Designing a minibinder against a STAS/SEC14 domain protein

The target is a STAS/SEC14 domain-containing protein from Gammaproteobacteria: MANEYGVFNQGTVVLEYWAGEIGLQEMLDHEREQSQDTNIKEGSIVIADCREAVFSLSESEIQSICHSTLSRVGYQQKKVAIVINPHTWDIANNYSGYSWGSGNDVLCFHSHQAACAWLELDSDNVQKRLMNLKQVCLSQESFKE

The starting binder has 63 residues: MKKTLEEAIKEFEEKLKEYGLKIAEIIKDPDVVIYIAVNKENARAQLAYDSELGSAQYLIRLK

In silico complex, binder last:
Amino acid sequence: MANEYGVFNQGTVVLEYWAGEIGLQEMLDHEREQSQDTNIKEGSIVIADCREAVFSLSESEIQSICHSTLSRVGYQQKKVAIVINPHTWDIANNYSGYSWGSGNDVLCFHSHQAACAWLELDSDNVQKRLMNLKQVCLSQESFKE
Amino acid sequence: MKKTLEEAIKEFEEKLKEYGLKIAEIIKDPDVVIYIAVNKENARAQLAYDSELGSAQYLIRLK
């Protein structure tokens, strides 16, 4: 299992947890699933906890993902906070850079507290919900340990 | 190379002039400061500066 997400606050907040090795197909599948999720409202905000993920993406693949995101109805005008391990900074920074001038605001942070400050969310509440998503991921991947 | 907050703000202000934007909000957190600039035509720009990493991120949204 590469990721889990939850929809909160009546569809205005999306929380994501990413772990393991993440490639292009996992990213595209995620984008497709969310684009079909009618519980997510237009203009929702997103926190993606990627601190335990390793992304196996080229610059051209990152660019393709960003262009695909721009074409989706309902995801323009999003604020997306990516919480990253410093080891994955270059990949997240490239994604944020390609979003410059798009309909989406994408920023990277090294903590969920900083992301919450930007998005005006309660960091303790977000932390609890992210921990729950992690537990769901781990229970589905228990044979991996 | 790390960038100072002063360098980041100077670069950001040059972008603000380019698009006619003015700083409307500053969000401060122990490790991050975020400047948000807008104009009357719903354009928005943001600078997020991370003091621990010495990194600056710049966003602009023209609609």

The site spans a target strand (Asp105 to Phe109), helices bearing Trp89, Trp100 and Trp118, and neighboring loops. Below, residues numbered up to 63 are the binder's, and all higher numbers are the target's. All structures and outcomes here are computed predictions, not measurements.

Q: The starting design has no reliable docked position, so its contacts are unknown. What does D29A/S55V/L59F/R61Y, in its first and fourth strands, do?

A: It ranks better and becomes the current lead. Ala29 meets target Ala114, Val55 meets Trp89, Phe59 meets Trp100, and Tyr61 meets Gly101. Less polar side chains plausibly suit these surfaces, though no replacement can be credited alone.

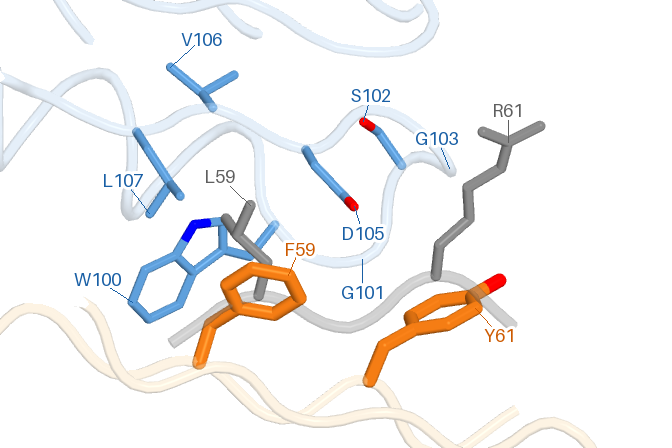
L59F/R61Y near target Trp100, Gly101 and Leu107, with old side chains gray, new ones orange and target residues blue. Here and below, any dashes link polar atoms that lie close in one sampled model; some don't hold up in repeat predictions, and the text doesn't count them.

Q: Ala29 rests on target Ala114, while loop residues Asp31 and Glu52 touch His110, the latter with a hydrogen bond. How does A29N/D31G/E52Q fare?

A: It is predicted to be harmful, and the binder no longer docks convincingly. Asparagine may fit poorly against Ala114, or glycine may loosen the loop.

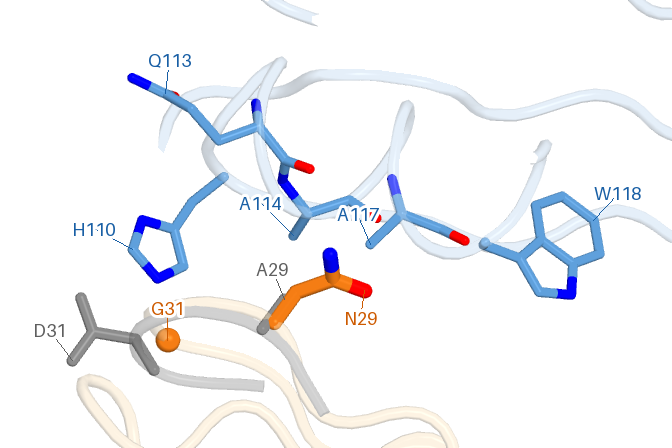
A29N/D31G overlaid on the earlier pose, near target His110 and Ala114.

Q: Glu25 lies near the like-charged target Glu120, Leu53 touches Pro86, Trp89 and His110, and Phe59 contacts Trp100. What about E25A/L53Q/F59Y?

A: The variant ranks far worse, with no dependable pose. Removing a repulsion should be favorable, so suspicion falls on the added polarity at 53 and 59.

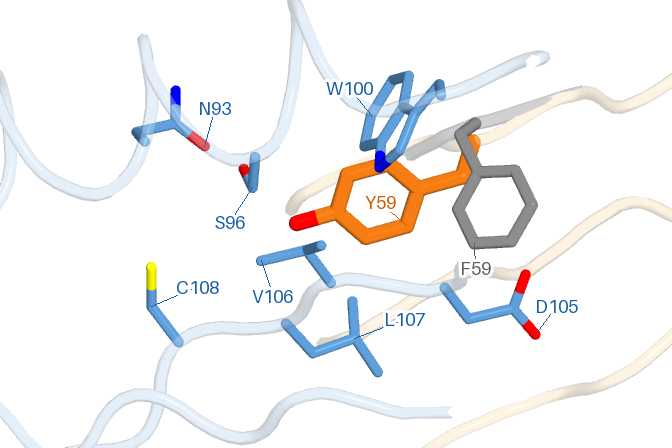
F59Y overlaid on the earlier pose, near target Trp100 and Leu107.

Q: Asp31 touches target His110, second-strand Ile34 lies against Phe109 and Trp118, and third-strand Arg44 forms a salt bridge with Asp105. Does D31L/I34M/R44D help?

A: It is expected to hurt badly, and the docking becomes uncertain. Aspartate at 44 would face another negative charge, a likely cause, although methionine may also fit the aromatic patch poorly.

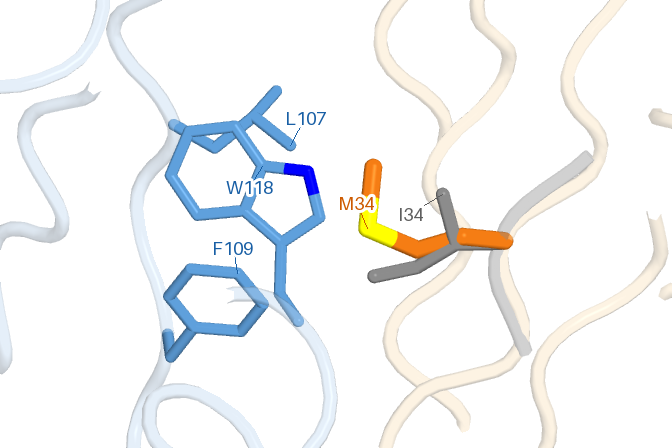
I34M overlaid on the earlier pose, near target Phe109 and Trp118.

Q: Glu25 still faces target Glu120, and second-strand Ile36 makes no lasting target contact. What follows from E25K/I36V?

A: This pair is predicted to be helpful and is kept. Lys25 forms a salt bridge with Glu120, while Val36 stays off the interface. Turning repulsion into attraction is the likeliest explanation. Elsewhere, Gln46 reaches Trp118 and Tyr61 leaves Gly101.

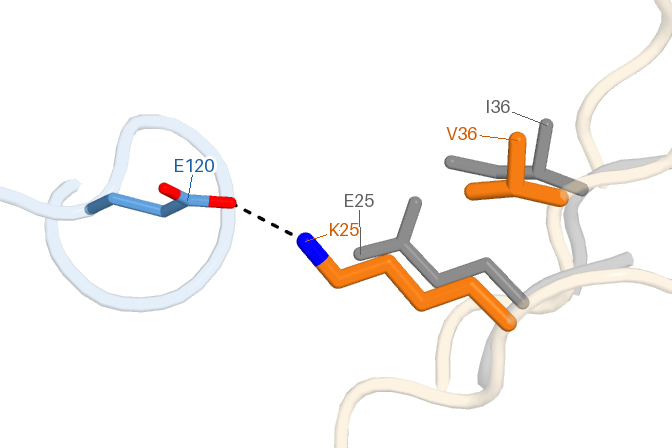
E25K/I36V with target Glu120.

Q: Loop residue Ser51 has no stable contact, and Tyr58 grazes target Trp100. Gln57 touches Trp89, Leu107 and Cys108, hydrogen bonding to the Cys108 backbone. How does S51A/Q57T/Y58I rank?

A: It ranks far worse, and no trustworthy pose remains. Threonine may be unable to reach the backbone that the amide at 57 engages.

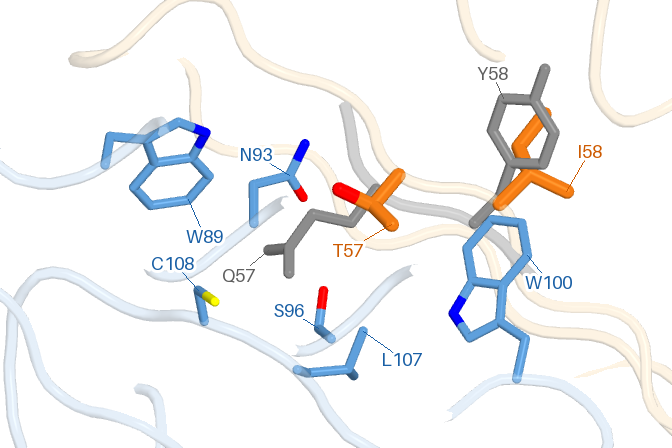
Q57T/Y58I overlaid on the earlier pose, near target Trp89, Trp100 and Cys108.

Q: Third-strand Gln46 hydrogen bonds to target Asp105 and Trp118, Glu52 hydrogen bonds to His110, and Leu53 touches Pro86, Trp89 and His110. What does Q46A/E52K/L53H do?

A: The variant is predicted to bind more tightly and takes the lead. Ala46 only brushes Leu107 and Lys52 leaves the interface, but His53 now hydrogen bonds to His110. Arg44 also settles against Asp105, perhaps using room freed by alanine. The old hydrogen bonds appear dispensable.

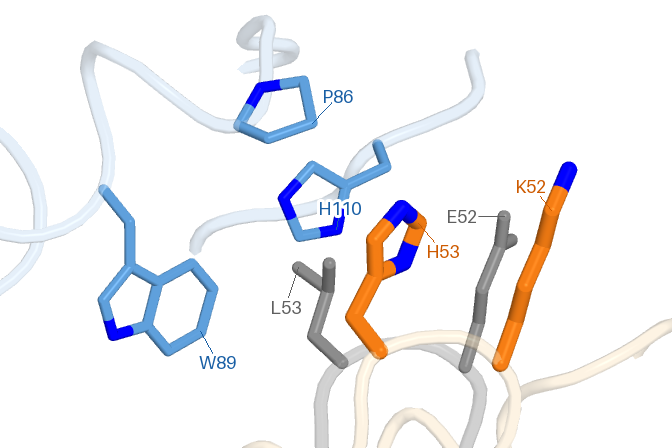
L53H/E52K near target Pro86, Trp89 and His110.

Q: Second-strand Val32 contacts target Phe109 and Ala114, and Tyr61 now lies against Gly103. Is V32T/Y61K an improvement?

A: It is expected to help, and both replacements carry forward. Thr32 keeps valine's contacts. Lys61 lies along Trp100 and hydrogen bonds to the backbone of Ser99, Trp100, Ser102 and Asn104. Its amine probably caps the helix end, where carbonyl oxygens are exposed. Ala48 also gains Phe109, Asp50 gains His110 and Gln57 bonds to Ser96, while Ile27 loses Trp118.

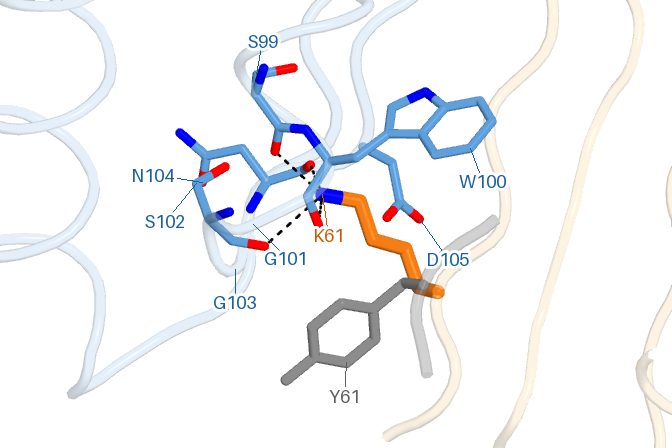
Y61K beside target Ser99 to Asp105.

Q: Phe59 sits among target Trp100, Asp105, Leu107 and Trp118, while terminal Lys63 has no persistent contact. What happens with F59Y/K63I?

A: The design is predicted to bind more weakly. Tyr59 keeps Trp100 and Leu107 but loses Asp105 and Trp118, and Ala48 and Asp50 lose contacts too. Since Ile63 stays clear of the target, the likelier culprit is a hydroxyl in a largely nonpolar pocket.

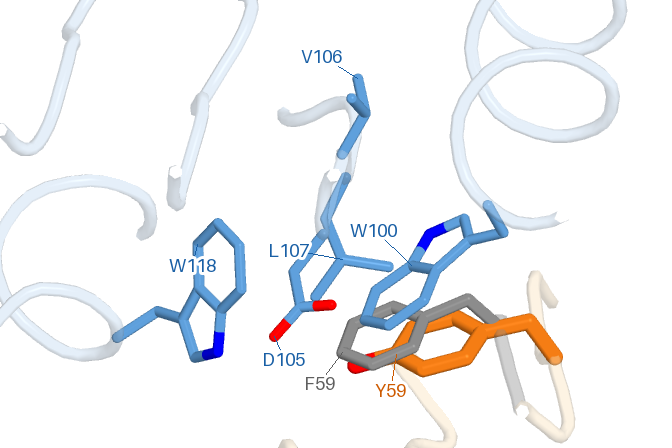
F59Y among target Trp100, Asp105, Leu107 and Trp118.

Q: Thr32 touches target Phe109 and Ala114, third-strand Ala48 contacts Leu107 and Phe109, and Ile60 skims Trp100. How does T32V/A48M/I60F fare?

A: It is predicted to be very harmful, leaving the binder's placement uncertain. Valine at 32 was tolerated earlier, so added bulk is more suspect, especially at 48, close against the target strand.

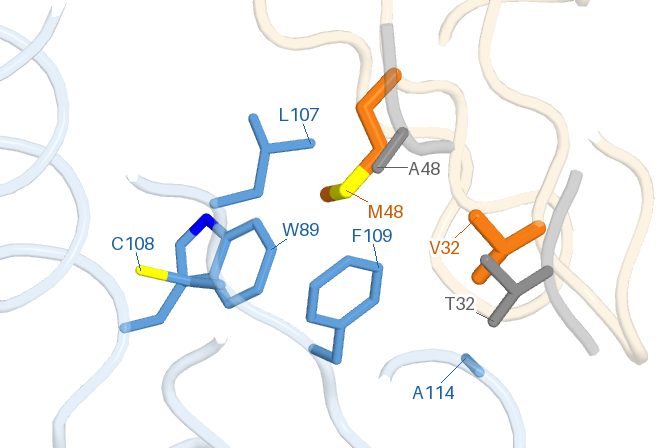
A48M/T32V near target Leu107, Phe109 and Ala114.

Q: Val36 is off the interface, His53 touches target Pro86 and bonds to His110, and Lys61 engages the backbone around Trp100. What about V36I/H53L/K61S?

A: This combination ranks worse. Ile36 grazes Trp118, Leu53 trades His110 for Trp89, and Ser61 loses hold of the target. Serine is probably too short to cap the helix, though the bond lost at 53 may also matter.

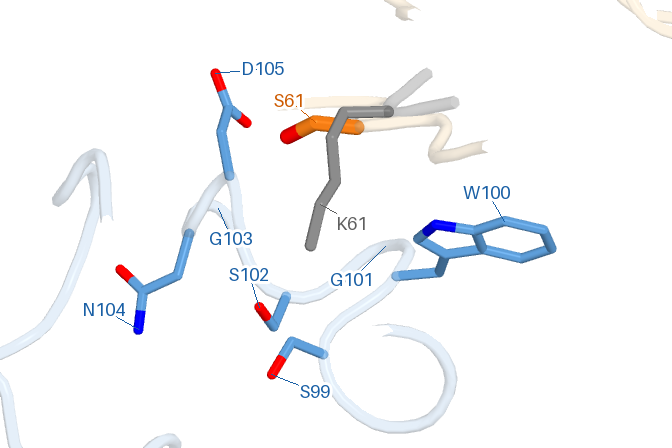
K61S beside target Ser99 to Asp105.

Q: Ala29 and Thr32 meet target Ala114, Val55 rests on Trp89, and Phe59 occupies the pocket between Trp100 and Trp118. What does A29Y/T32M/V55W/F59Y do?

A: It is expected to hurt greatly, and no credible pose emerges. Every replacement enlarges a side chain already touching the target, so crowding is plausible.

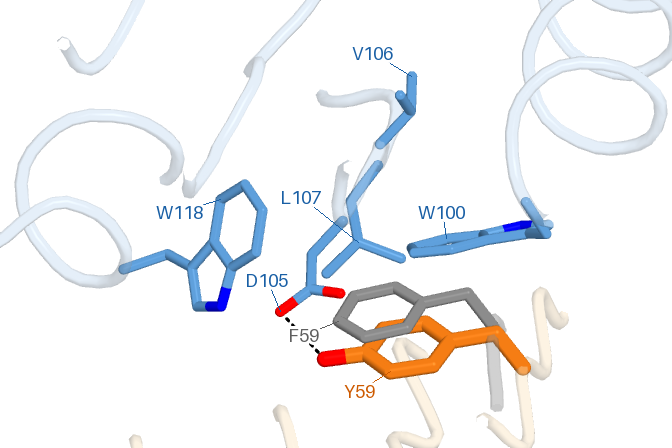
F59Y near target Trp100, Leu107 and Trp118.

Q: His53 contacts target Pro86 and His110, and Ile60 skims Trp100. Gln57 touches Trp89 and Leu107 and bonds to Asn93, Ser96 and the Cys108 backbone. How does H53W/Q57N/I60M rank?

A: It ranks better and becomes the current lead. Trp53 covers Pro86 and His110 without a hydrogen bond, Asn57 keeps only Trp89 and Cys108, including the backbone bond, and Met60 still skims Trp100. The contacts alone do not explain the gain, though a broader ring or a snugger amide might.

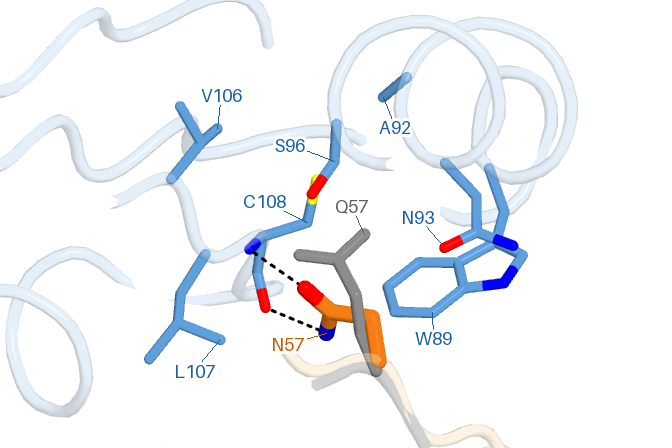
Q57N near target Trp89, Asn93, Ser96 and Cys108.

Q: Asn57 touches target Trp89 and bonds to Cys108, while Lys61 engages the helix end and Asp105. Does N57Q/K61Y help?

A: The pair is predicted to be harmful. Gln57 regains Leu107, but Tyr61 merely rests on Ser102 and Gly103, without lysine's hydrogen bonds. Ala48 loses Phe109 and Phe59 loses Trp118. The missing cap probably contributes.

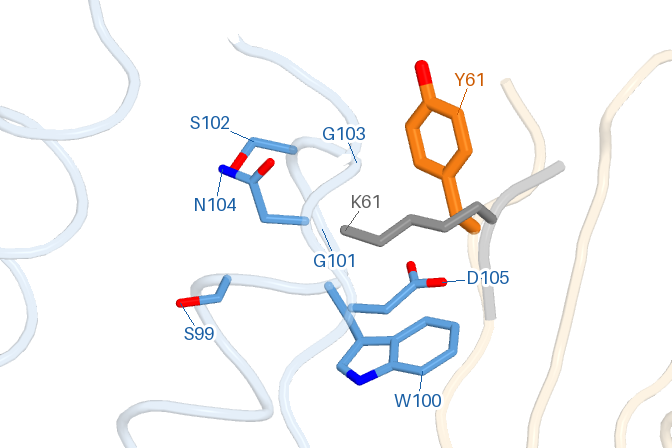
K61Y beside target Ser99 to Asp105.

Q: Ile34 lies against target Phe109 and Trp118, and Asn57 against Trp89 and Cys108. What follows from I34V/N57Q?

A: Binding is predicted to be much weaker. Val34 no longer reaches Trp118, and although Gln57 adds Leu107, contacts made by Ala48, Tyr58 and Phe59 disappear. Both rounds restoring Gln57 cost Ala48 and Phe59 the same contacts, so the longer amide may nudge the sheet away. The smaller valine may compound this.

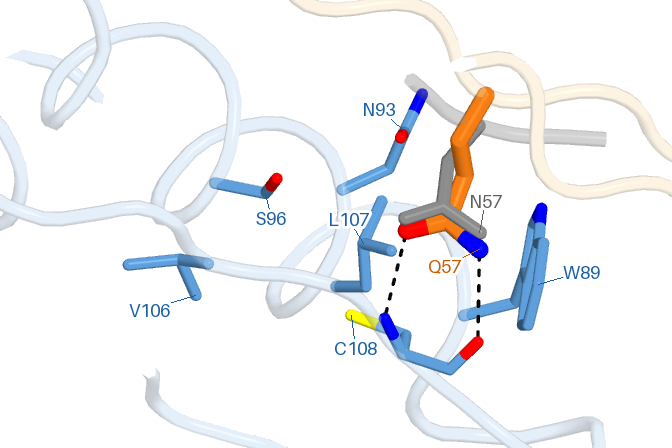
N57Q near target Trp89, Leu107 and Cys108.

Q: Ala46 brushes target Leu107, Tyr58 touches Trp100 and bonds to it through its own backbone, and Lys61 engages the helix end. How does A46M/Y58M/K61N fare?

A: It is expected to hurt. Met46 reaches Asp105, Leu107 and Trp118, and Met58 keeps tyrosine's contacts, but Asn61 only grazes Gly103 and Asp105. Phe59 loses Leu107 and Trp118, suggesting that Met46 displaces it while the cap is also lost.

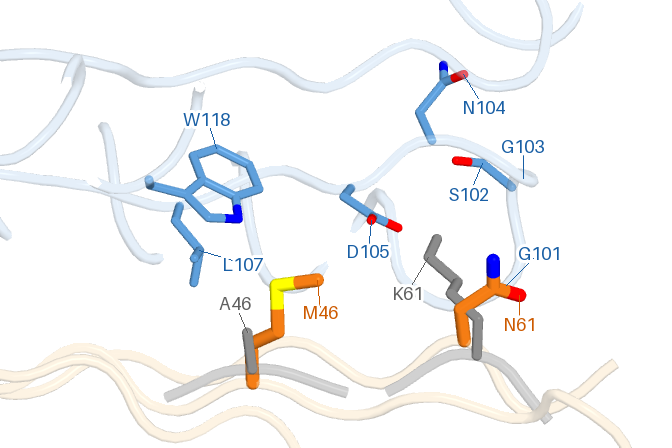
K61N/A46M near target Gly103, Asp105, Leu107 and Trp118.

The best design comes from the H53W/Q57N/I60M round and ranks far better than the start, with a confidently modelled interface: MKKTLEEAIKEFEEKLKEYGLKIAKIIKAPDTVIYVAVNKENARAALAYDSKWGVANYFMKLK

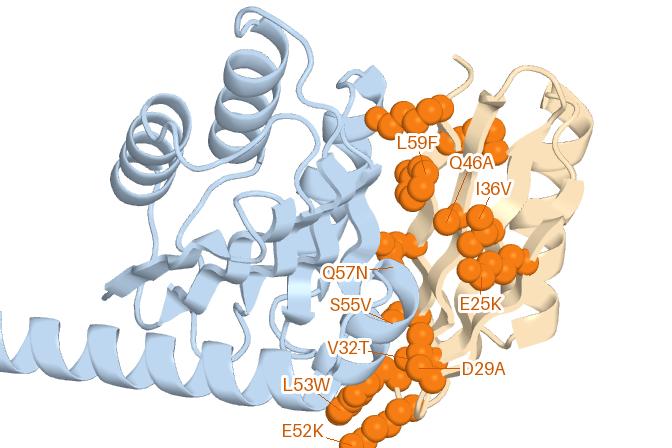
The final complex, with the target pale blue, the binder pale orange and side chains that differ from the start as orange spheres.

The predictions favor a binder sheet with a closely fitted nonpolar center: Ile34 against target Phe109 and Trp118, Phe59 against Leu107 and Trp118, and Val55 on Trp89. Small side chains suit 29, 32, 46 and 48, and a ring at 53 suits Pro86 and His110.

Around that center, they favor positive charges at 25 and 44 facing target Glu120 and Asp105, Asp50 bonding to His110, a short amide at 57 for the Cys108 backbone, and lysine at 61 for the helix end near Trp100. They disfavor acids facing the target's acids, tyrosine at 59, bulk at the small positions and giving up Lys61. Because replacements always came in groups, each individual preference remains an inference.